Side-chain swaps in an antibody Fv against peptidyl-tRNA hydrolase

The target is peptidyl-tRNA hydrolase from Staphylothermus marinus.

Target sequence: MLRNTEYKQVIIVRTDIKMSKGKLAVQVAHAAVSAAFEAYKKKREWFLEWWATGQKKIVVKGGSERDLLKYAEMAKKKDLPVAIIRDAGLTELPPNTLTAVGIGPGPSRKIDEITGDLKLL

Starting Fv, numbered sequentially along each chain: VH: EVQLVQSGAEVKKPGSSVKVSCKASGYTSPLTVIHWVRQAPGQGLEWIGEILVIVSYTKYNQKFKDRATLTVDKSTSTAYMELSSLRSEDTAVYYCARTDLLSPVLTLDVWGQGTLVTVSS VL: DIQMTQSPSSVSASVGDRVTITCKASQSVGLLLAWYQQKPGKSPKLLIYKAGNLYSGVPSRFSDSGSGTDFTLTISSLQPEDFATYFCQQYASTPLTFGGGTKVEIK

Computed backbone of the complex, before any changes:
């Protein structure tokens, strides 16, 4: 029982740019939905287990665009579901601004290897 | 309660195509997956593929990828499976079945009655 | 692809007998294993999902055990209406795959 796999999704948000609370919330939602769909396509077991156990999500501070792209690359190399979110630019931000990266759902231990030291938002 | 009602039996010649329908009646979940499974006479069950209805996203068993096409008509709540280049070994009962991603079950809980497809010269 | 090996292929048993059917996956499926009952001329019916969860309306004499690669279905006291073929099925990865079936015949 102590060895049951826990599944989670981690959303890494851009912190070197200003976003209103509403914009940030929507970008987190985009990342969560898009990464979950990647898991549905490529990691069925992880998706189904996460889906059935409450869809745990954690949002963390990521830093710059370069930092977020680094985390996304690390996740891809570990064969984790990944979604990179770029805002369409219809409101507050320039078009194609990278705002968030969604990682998972996947095994918490595997995701922690990438994001475990990042601070909660 | 959802019921899946399939089209009637078909007799086909080798080299032709068949299109089997599967109409959902009653409650239809917004996150419905329709699966297609076949059973040759006296044999086990073989999964052909699935379609996530809301976005028409398909996955195929590689064995059928070049010959099977799964579609859905949302306006009539009807899913279709088309199998081309028919051979005698395609003689089977073809079932549709559904998964409701909003249900805790997450596998094939409702099945159609089956459609016999006979391929003979 | 995950291969599902089911045994025995058939069993003859009397009403009241305990019947056990085994299912082995070629690689781990976790708990994402289901059991189906199919009577002649009918579509399959779900009995058990996510290893150990009894589907609504299924009698309590049906149970299963196992995780990972090795699973069993047990009918604790066979009834006349349990004459059928039983299939295991993994849904951990695509393609979804089924065991070859076990025909339960009642004497």
């Amino acid at each position: 029982m102590l060895r049951n796999t826990e599944y989670k999704q981690v959303i890494i948000v851009r912190t070197d740019i200003k976003m209103s609370k509403g914009k940030l919330a929507v970008q987190v939602a985009h990342a969560a939905v898009s990464a979950a769909f990647e898991a549905y396509k490529k990691k069925r077991e992880w998706f189904l287990e996460w889906w059935a156990t409450g869809q745990k999500k954690i949002v963390v501070k990521g830093g710059s665009e370069r930092d977020l792209l680094k985390y996304a690359e690390m996740a891809k190399k570990k064969d984790l579901p990944v979604a990179i979110i770029r805002d369409a630019g219809l409101t507050e931000l320039p078009p194609n601004t990278l705002t968030a990266v969604g990682i998972g759902p996947g095994p918490s231990r595997k995701i922690d290897e990438i994001t475990g030291d990042l601070k909660l938002l | 309660e959802v019921q899946l009602v399939q089209s009637g039996a078909e007799v086909k010649k080798p080299g032709s195509s068949v299109k089997v329908s599967c109409k959902a009646s009653g409650y239809t979940s917004p996150l419905t997956v329709i699966h297609w499974v076949r059973q040759a006479p006296g044999q086990g069950l073989e999964w052909i593929g699935e379609i996530l209805v809301i976005v028409s996203y398909t996955k195929y068993n590689q064995k059928f990828k070049d010959r099977a096409t799964l579609t859905v008509d949302k306006s009539t709540s009807t899913a279709y499976m088309e199998l081309s280049s028919l051979r005698s070994e395609d003689t089977a009962v073809y079932y549709c079945a559904r998964t409701d991603l909003l249900s805790p079950v997450l596998t094939l809980d409702v099945w159609g009655q089956g459609t016999l497809v006979t391929v003979s010269s | 692809d995950i291969q599902m090996t089911q045994s025995p292929s058939s069993v003859s048993a009397s009403v009241g007998d305990r019947v056990t059917i085994t299912c082995k996956a070629s690689q781990s499926v976790g708990l994402l294993l289901a059991w189906y009952q199919q009577k002649p001329g009918k579509s399959p019916k779900l009995l058990i999902y996510k290893a150990g969860n009894l589907y609504s309306g299924v009698p309590s004499r049906f149970s299963d055990s196992g995780s990972g690669t090795d699973f069993t279905l047990t009918i604790s006291s066979l009834q006349p209406e349990d004459f059928a073929t039983y299939f295991c099925q993994q849904y951990a990865s695509t393609p979804l795959t089924f065991g070859g079936g076990t025909k339960v015949e009642i004497k």

All structures and outcomes here are computed predictions, and none has been checked by experiment.

1. The first design combines heavy L108P and light A51G, at positions where neither old residue keeps contact with the target. The modelled interface is about as good as before, so the starting Fv remains the parent. The new residues also stay clear of the target, and although light Leu31 and Ser67 now reach target Leu2, these peripheral contacts seem to add little.

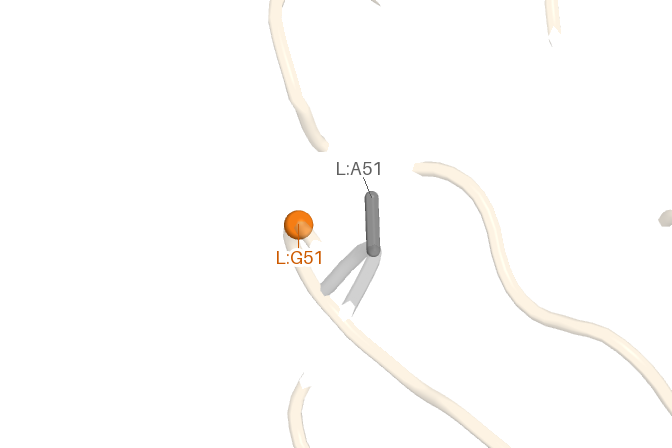
Light A51G, with no target residue near enough to draw; close-ups show the old side chain in gray, the new in orange and target residues in blue. In every panel, a dashed line is a polar contact in that particular model; some don't hold up in repeat predictions, and the text doesn't count them.

2. Light L32R replaces a leucine lying against target Glu45 and Leu48, and light S93Q a serine grazing target Arg44. Predicted binding is far weaker. Light Arg32 forms a salt bridge with target Glu49, while light Lys50 loses its own and light Ala92 loses its backbone hydrogen bond to target Glu45. The arginine may be displacing useful interactions, though its effect is not isolated.

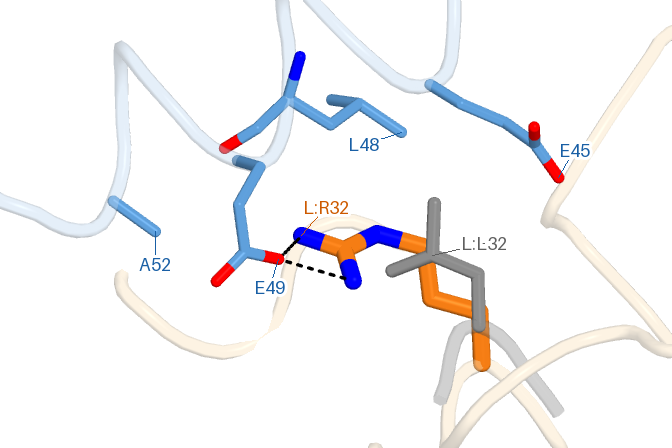
Light L32R beside target Glu45, Leu48, Glu49 and Ala52.

3. Heavy L101W changes a residue whose backbone hydrogen-bonds to target Trp51, and light K50T changes the lysine paired with target Glu49. The modelled interface deteriorates sharply. The tryptophan keeps the backbone bond and adds contact with target Tyr40 and Phe47, but the threonine has no lasting partner. The missing salt bridge is a plausible cause, as is packing lost by neighbouring residues.

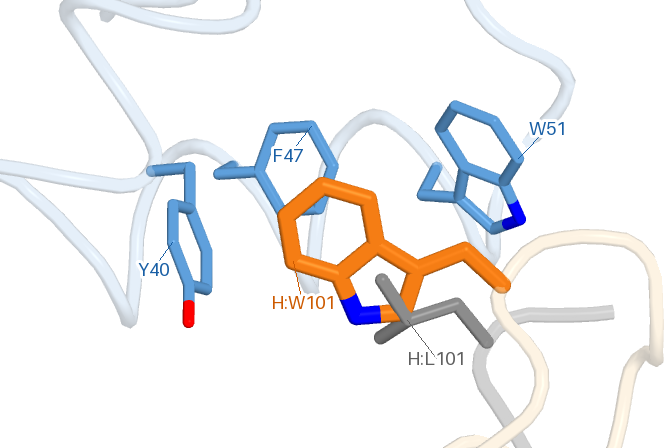
Heavy L101W with target Tyr40, Phe47 and Trp51.

4. Heavy L102M alters a leucine that only brushes target Trp51, while light A92K alters the alanine bonded backbone to backbone with target Glu45. The pair is predicted to be harmless but brings no gain and is not kept. Light Lys92 trades the backbone bond for a salt bridge with the same glutamate, perhaps an even exchange, and the methionine stays marginal.

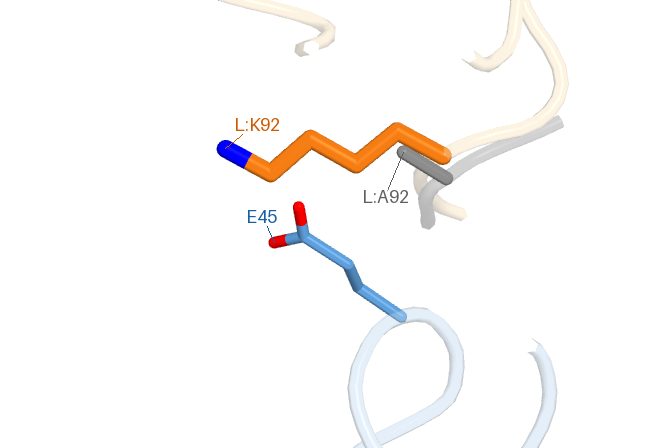
Light A92K next to target Glu45.

5. The single swap light K50R replaces the lysine that pairs with target Glu49. Predicted binding is stronger, and this design becomes the parent. Arginine preserves the salt bridge and also rests against target Ala52, which heavy Leu106 now touches too. Its longer reach and flat guanidinium group probably let it pair with the acid and cover the adjoining helix surface at once.

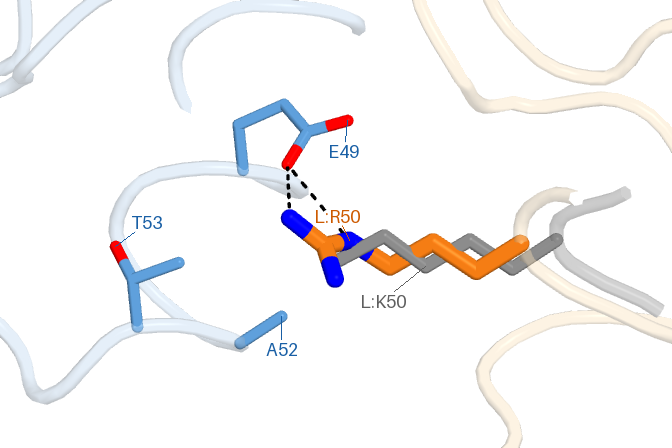
Light K50R with target Glu49, Ala52 and Thr53.

6. Light L32Y and R50H replace the leucine spanning target Glu45, Leu48 and Glu49 and the arginine contacting target Glu49 and Ala52. The modelled interface deteriorates. Tyrosine hydrogen-bonds to target Glu49, but histidine hardly reaches that residue. Being short and mostly uncharged, histidine is probably a poor substitute in a salt bridge, although either swap could contribute.

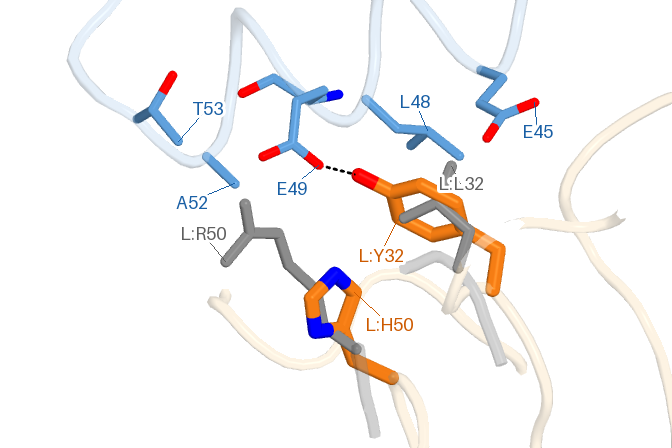
Light L32Y and R50H facing target Glu45, Leu48, Glu49 and Ala52.

7. The same two residues, both in contact with target Glu49, now receive light L32F and R50K. Together the swaps are predicted to be harmful. Phenylalanine touches the same target residues as leucine did, yet lysine makes no salt bridge here. Since lysine made one in the starting Fv, the larger ring may be disturbing its placement.

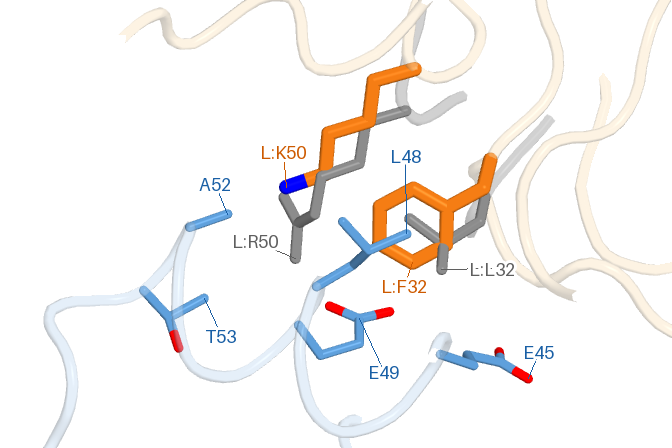
Light L32F and R50K facing target Glu45, Leu48, Glu49 and Ala52.

8. Light G30S and L96E change residues that make only glancing contact with target Glu45 and Arg44, respectively. The modelled interface improves, and both swaps pass into the parent. Light Ser30 lies against target Glu45 and hydrogen-bonds to target Glu49, which the backbone of light Leu31 now also bonds. Light Glu96 forms a salt bridge with target Arg44. Each swap gives a charged target residue a suitable partner, so either may account for the gain.

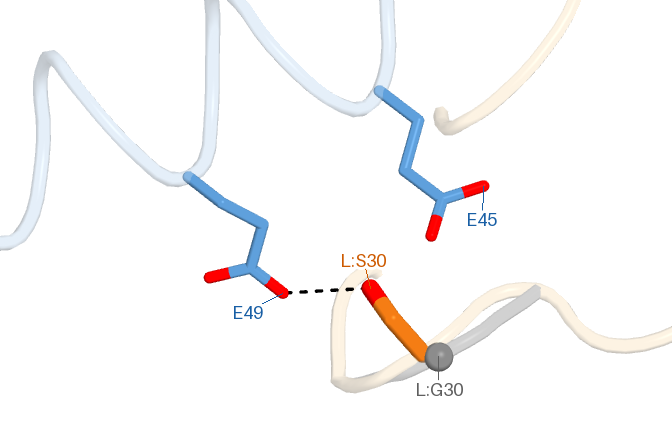
Light G30S beside target Glu45 and Glu49.

9. Heavy V33I enlarges a valine just within reach of target Tyr40, and light R50K shortens the side chain on target Glu49 and Ala52. Predicted binding is weaker. Isoleucine settles against the tyrosine and lysine keeps the salt bridge, but the contact with target Ala52 goes, as does the backbone bond from light Leu31. In view of design 5, losing arginine is the likelier cause.

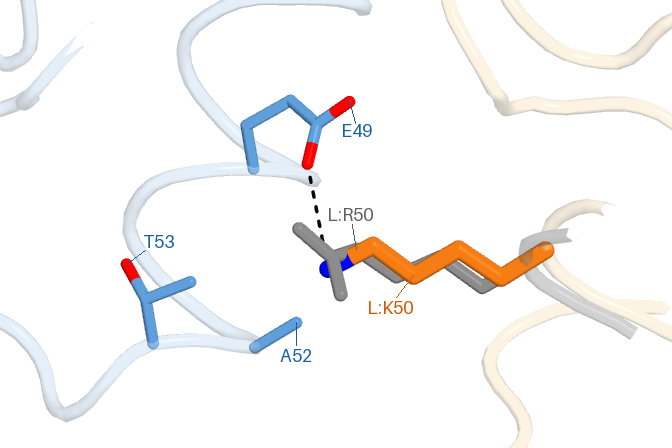
Light R50K near target Glu49, Ala52 and Thr53.

10. Light R50K, at the contact with target Glu49 and Ala52, is now combined with light A92V, at the backbone bond to target Glu45. The modelled interface deteriorates badly. Valine still touches the glutamate but loses the bond, and lysine again misses target Ala52. A branched side chain may hinder close backbone approach without offering the compensating charge seen in design 4.

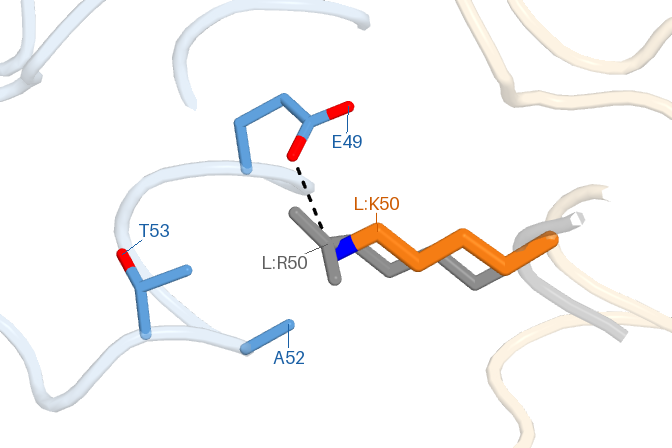
Light R50K shown with target Glu49, Ala52 and Thr53.

11. Light Y91Q replaces a tyrosine whose backbone hydrogen-bonds to target Arg44. This swap is predicted to be harmful. Glutamine only skims target Arg44 and Leu48, and the bond disappears. The aromatic ring probably holds the loop in position, so a side chain can matter even when the contact comes from the main chain.

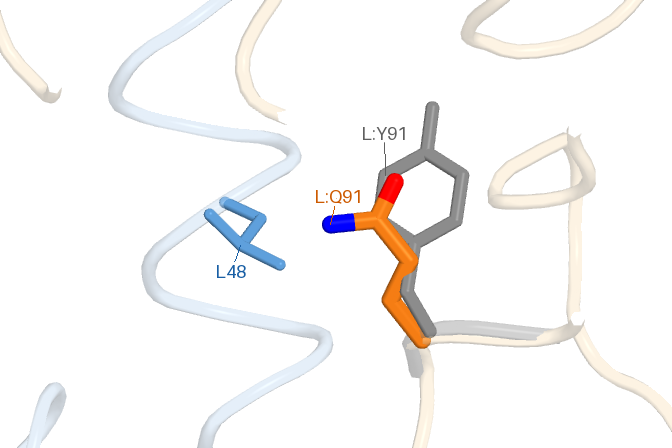
Light Y91Q beside target Leu48.

12. Heavy I54V trims a residue with no persistent target contact, and light T94V changes one lying against target Arg44. Predicted binding is slightly stronger, making this the new parent. Light Val94 keeps the contact, heavy Val54 still has none, and heavy Lys59 gains packing with target Tyr40. Valine may suit the arginine's aliphatic stem, but the small gain cannot be assigned to one swap.

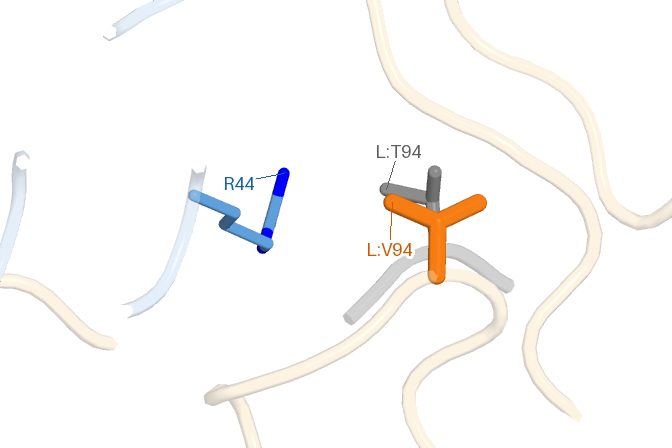
Light T94V next to target Arg44.

13. Heavy H35V replaces a histidine at the fringe of target Arg44, and heavy L106V shortens the leucine covering target Trp51 and Ala52. The combination is predicted to be very harmful. Heavy Val35 has no lasting contact, and heavy Val106 merely grazes target Leu48. Uncovering the hydrophobic patch is a likely cost, though the histidine may also support the surrounding loops.

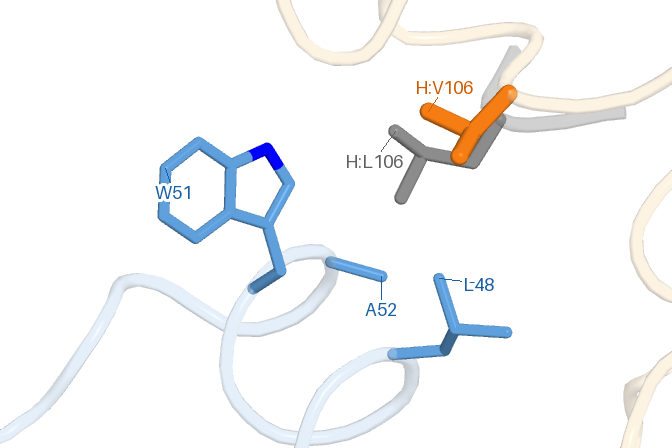
Heavy L106V with target Leu48, Trp51 and Ala52.

14. Heavy L101F enlarges a leucine contacting target Tyr40 and Trp51, while light E96Y replaces the glutamate paired with target Arg44. Predicted binding is essentially unchanged, and the parent stays. Phenylalanine spreads across target Tyr40, Phe47, Leu48 and Trp51, and tyrosine hydrogen-bonds to target Arg44. The added packing may offset the loss of the salt bridge and of other heavy-chain contacts with target Tyr40.

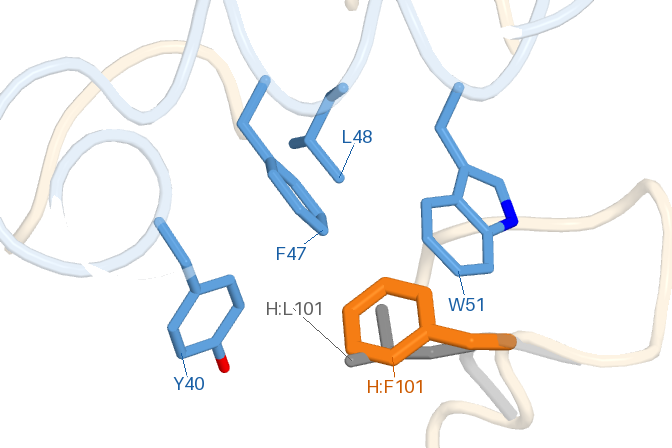
Heavy L101F among target Tyr40, Phe47, Leu48 and Trp51.

15. Light L31D puts an acid where the leucine's backbone bonds to target Glu49. The swap is predicted to be harmless, without benefit, and is not carried forward. Aspartate touches target Leu2 and pairs with target Arg3, but loses the backbone bond and sits near the negative charge of target Glu49. These effects plausibly cancel.

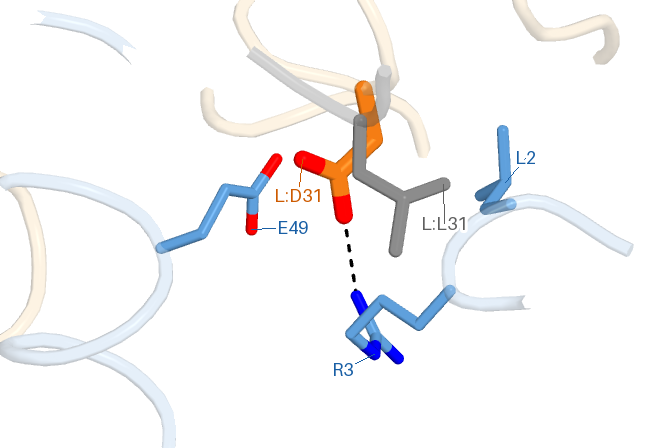
Light L31D with target Leu2, Arg3 and Glu49.

16. Light R50K and E96L restore the starting residues at the salt bridges to target Glu49 and Arg44. The modelled interface deteriorates. Lysine keeps its charge pair but leaves target Ala52, while leucine touches target Arg44 without balancing its charge. Both losses may count, though only the exchange of lysine and arginine has been tested alone.

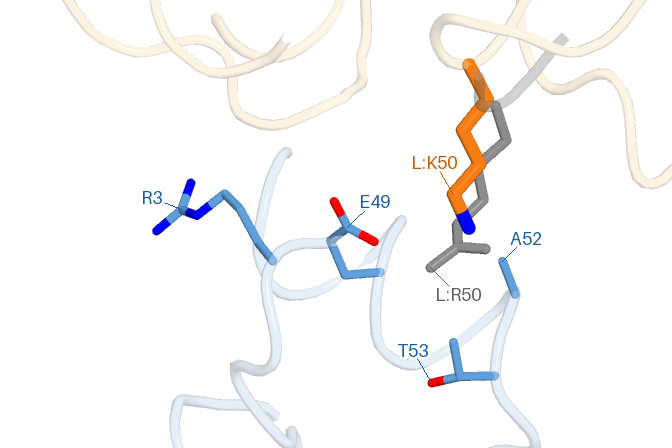
Light R50K near target Arg3, Glu49, Ala52 and Thr53.

17. Light L32Y, this time alone, replaces the leucine against target Glu45, Leu48 and Glu49. Predicted binding is much weaker. Tyrosine retains those contacts and adds hydrogen bonds to target Glu49, but light Ser30, light Leu31 and heavy Leu106 all give up interactions. The ring probably crowds a closely fitted site, costing more than its hydrogen bonds return.

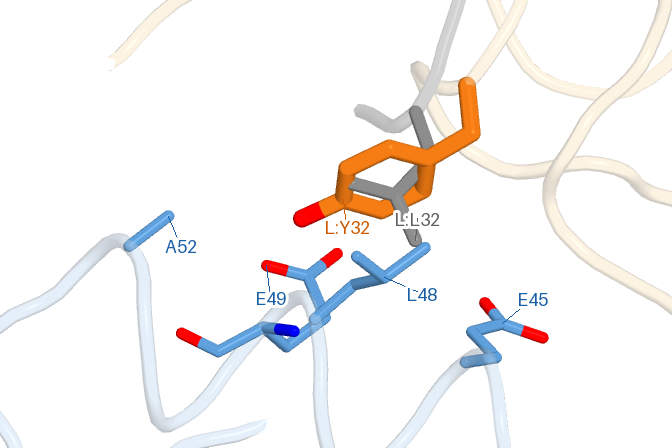
Light L32Y beside target Glu45, Leu48, Glu49 and Ala52.

18. Light R50K and A92V are applied to the current parent, whose arginine contacts target Glu49 and Ala52 and whose alanine bonds to target Glu45. Once more the modelled interface deteriorates greatly. Valine lacks the backbone bond, and now both the salt bridge and the light Ser30 hydrogen bond to target Glu49 are absent. The pair appears to unseat the light-chain loops from the helix.

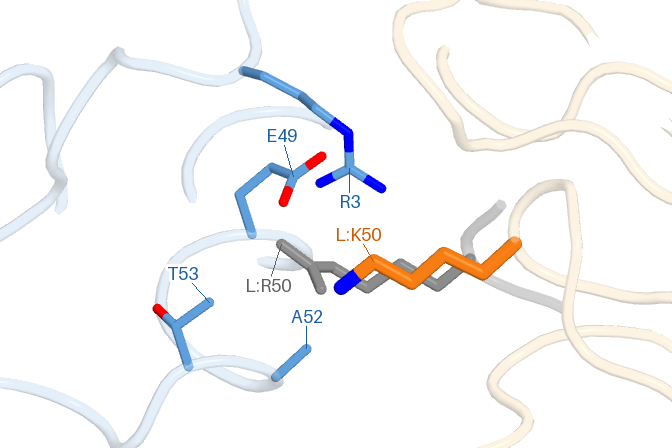
Light R50K shown with target Arg3, Glu49, Ala52 and Thr53.

The best overall is design 12, which carries heavy I54V and light G30S, K50R, T94V and L96E. Its interface is modelled with confidence, and its predicted binding is far stronger than that of the starting Fv.

Final Fv: VH: EVQLVQSGAEVKKPGSSVKVSCKASGYTSPLTVIHWVRQAPGQGLEWIGEILVVVSYTKYNQKFKDRATLTVDKSTSTAYMELSSLRSEDTAVYYCARTDLLSPVLTLDVWGQGTLVTVSS VL: DIQMTQSPSSVSASVGDRVTITCKASQSVSLLLAWYQQKPGKSPKLLIYRAGNLYSGVPSRFSDSGSGTDFTLTISSLQPEDFATYFCQQYASVPETFGGGTKVEIK

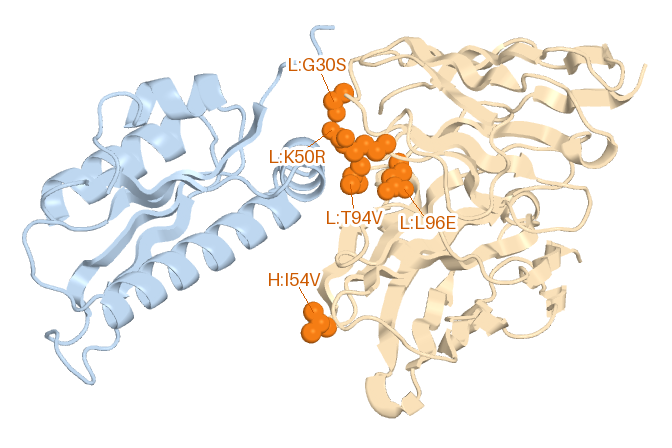
The whole final complex, with the target pale blue, the binder pale orange and side chains that differ from the start as orange spheres.

The predictions favor a binder that complements the charges on the target's helical surface. Target Glu49 is best served by light Arg50, supported by light Ser30 and the backbone of light Leu31. Target Arg44 pairs with heavy Glu50 and light Glu96, although the need for the latter is not established alone, and it also meets light Val94 and the backbone of light Tyr91. Hydrophobic cover comes from heavy Leu106 over target Trp51 and Ala52, and from heavy Leu52, Tyr57 and Leu101 around target Tyr40.

Fit appears to matter as much as charge. In the light chain, the predictions favor leucine at 32, tyrosine at 91 and alanine at 92, and disfavor tyrosine at 32 or giving up arginine at 50. Paired swaps also caution against other large residues at light 32 and against valine at light 92, heavy 35 or heavy 106. Extra contacts with the target's N-terminal loop bring no evident predicted gain.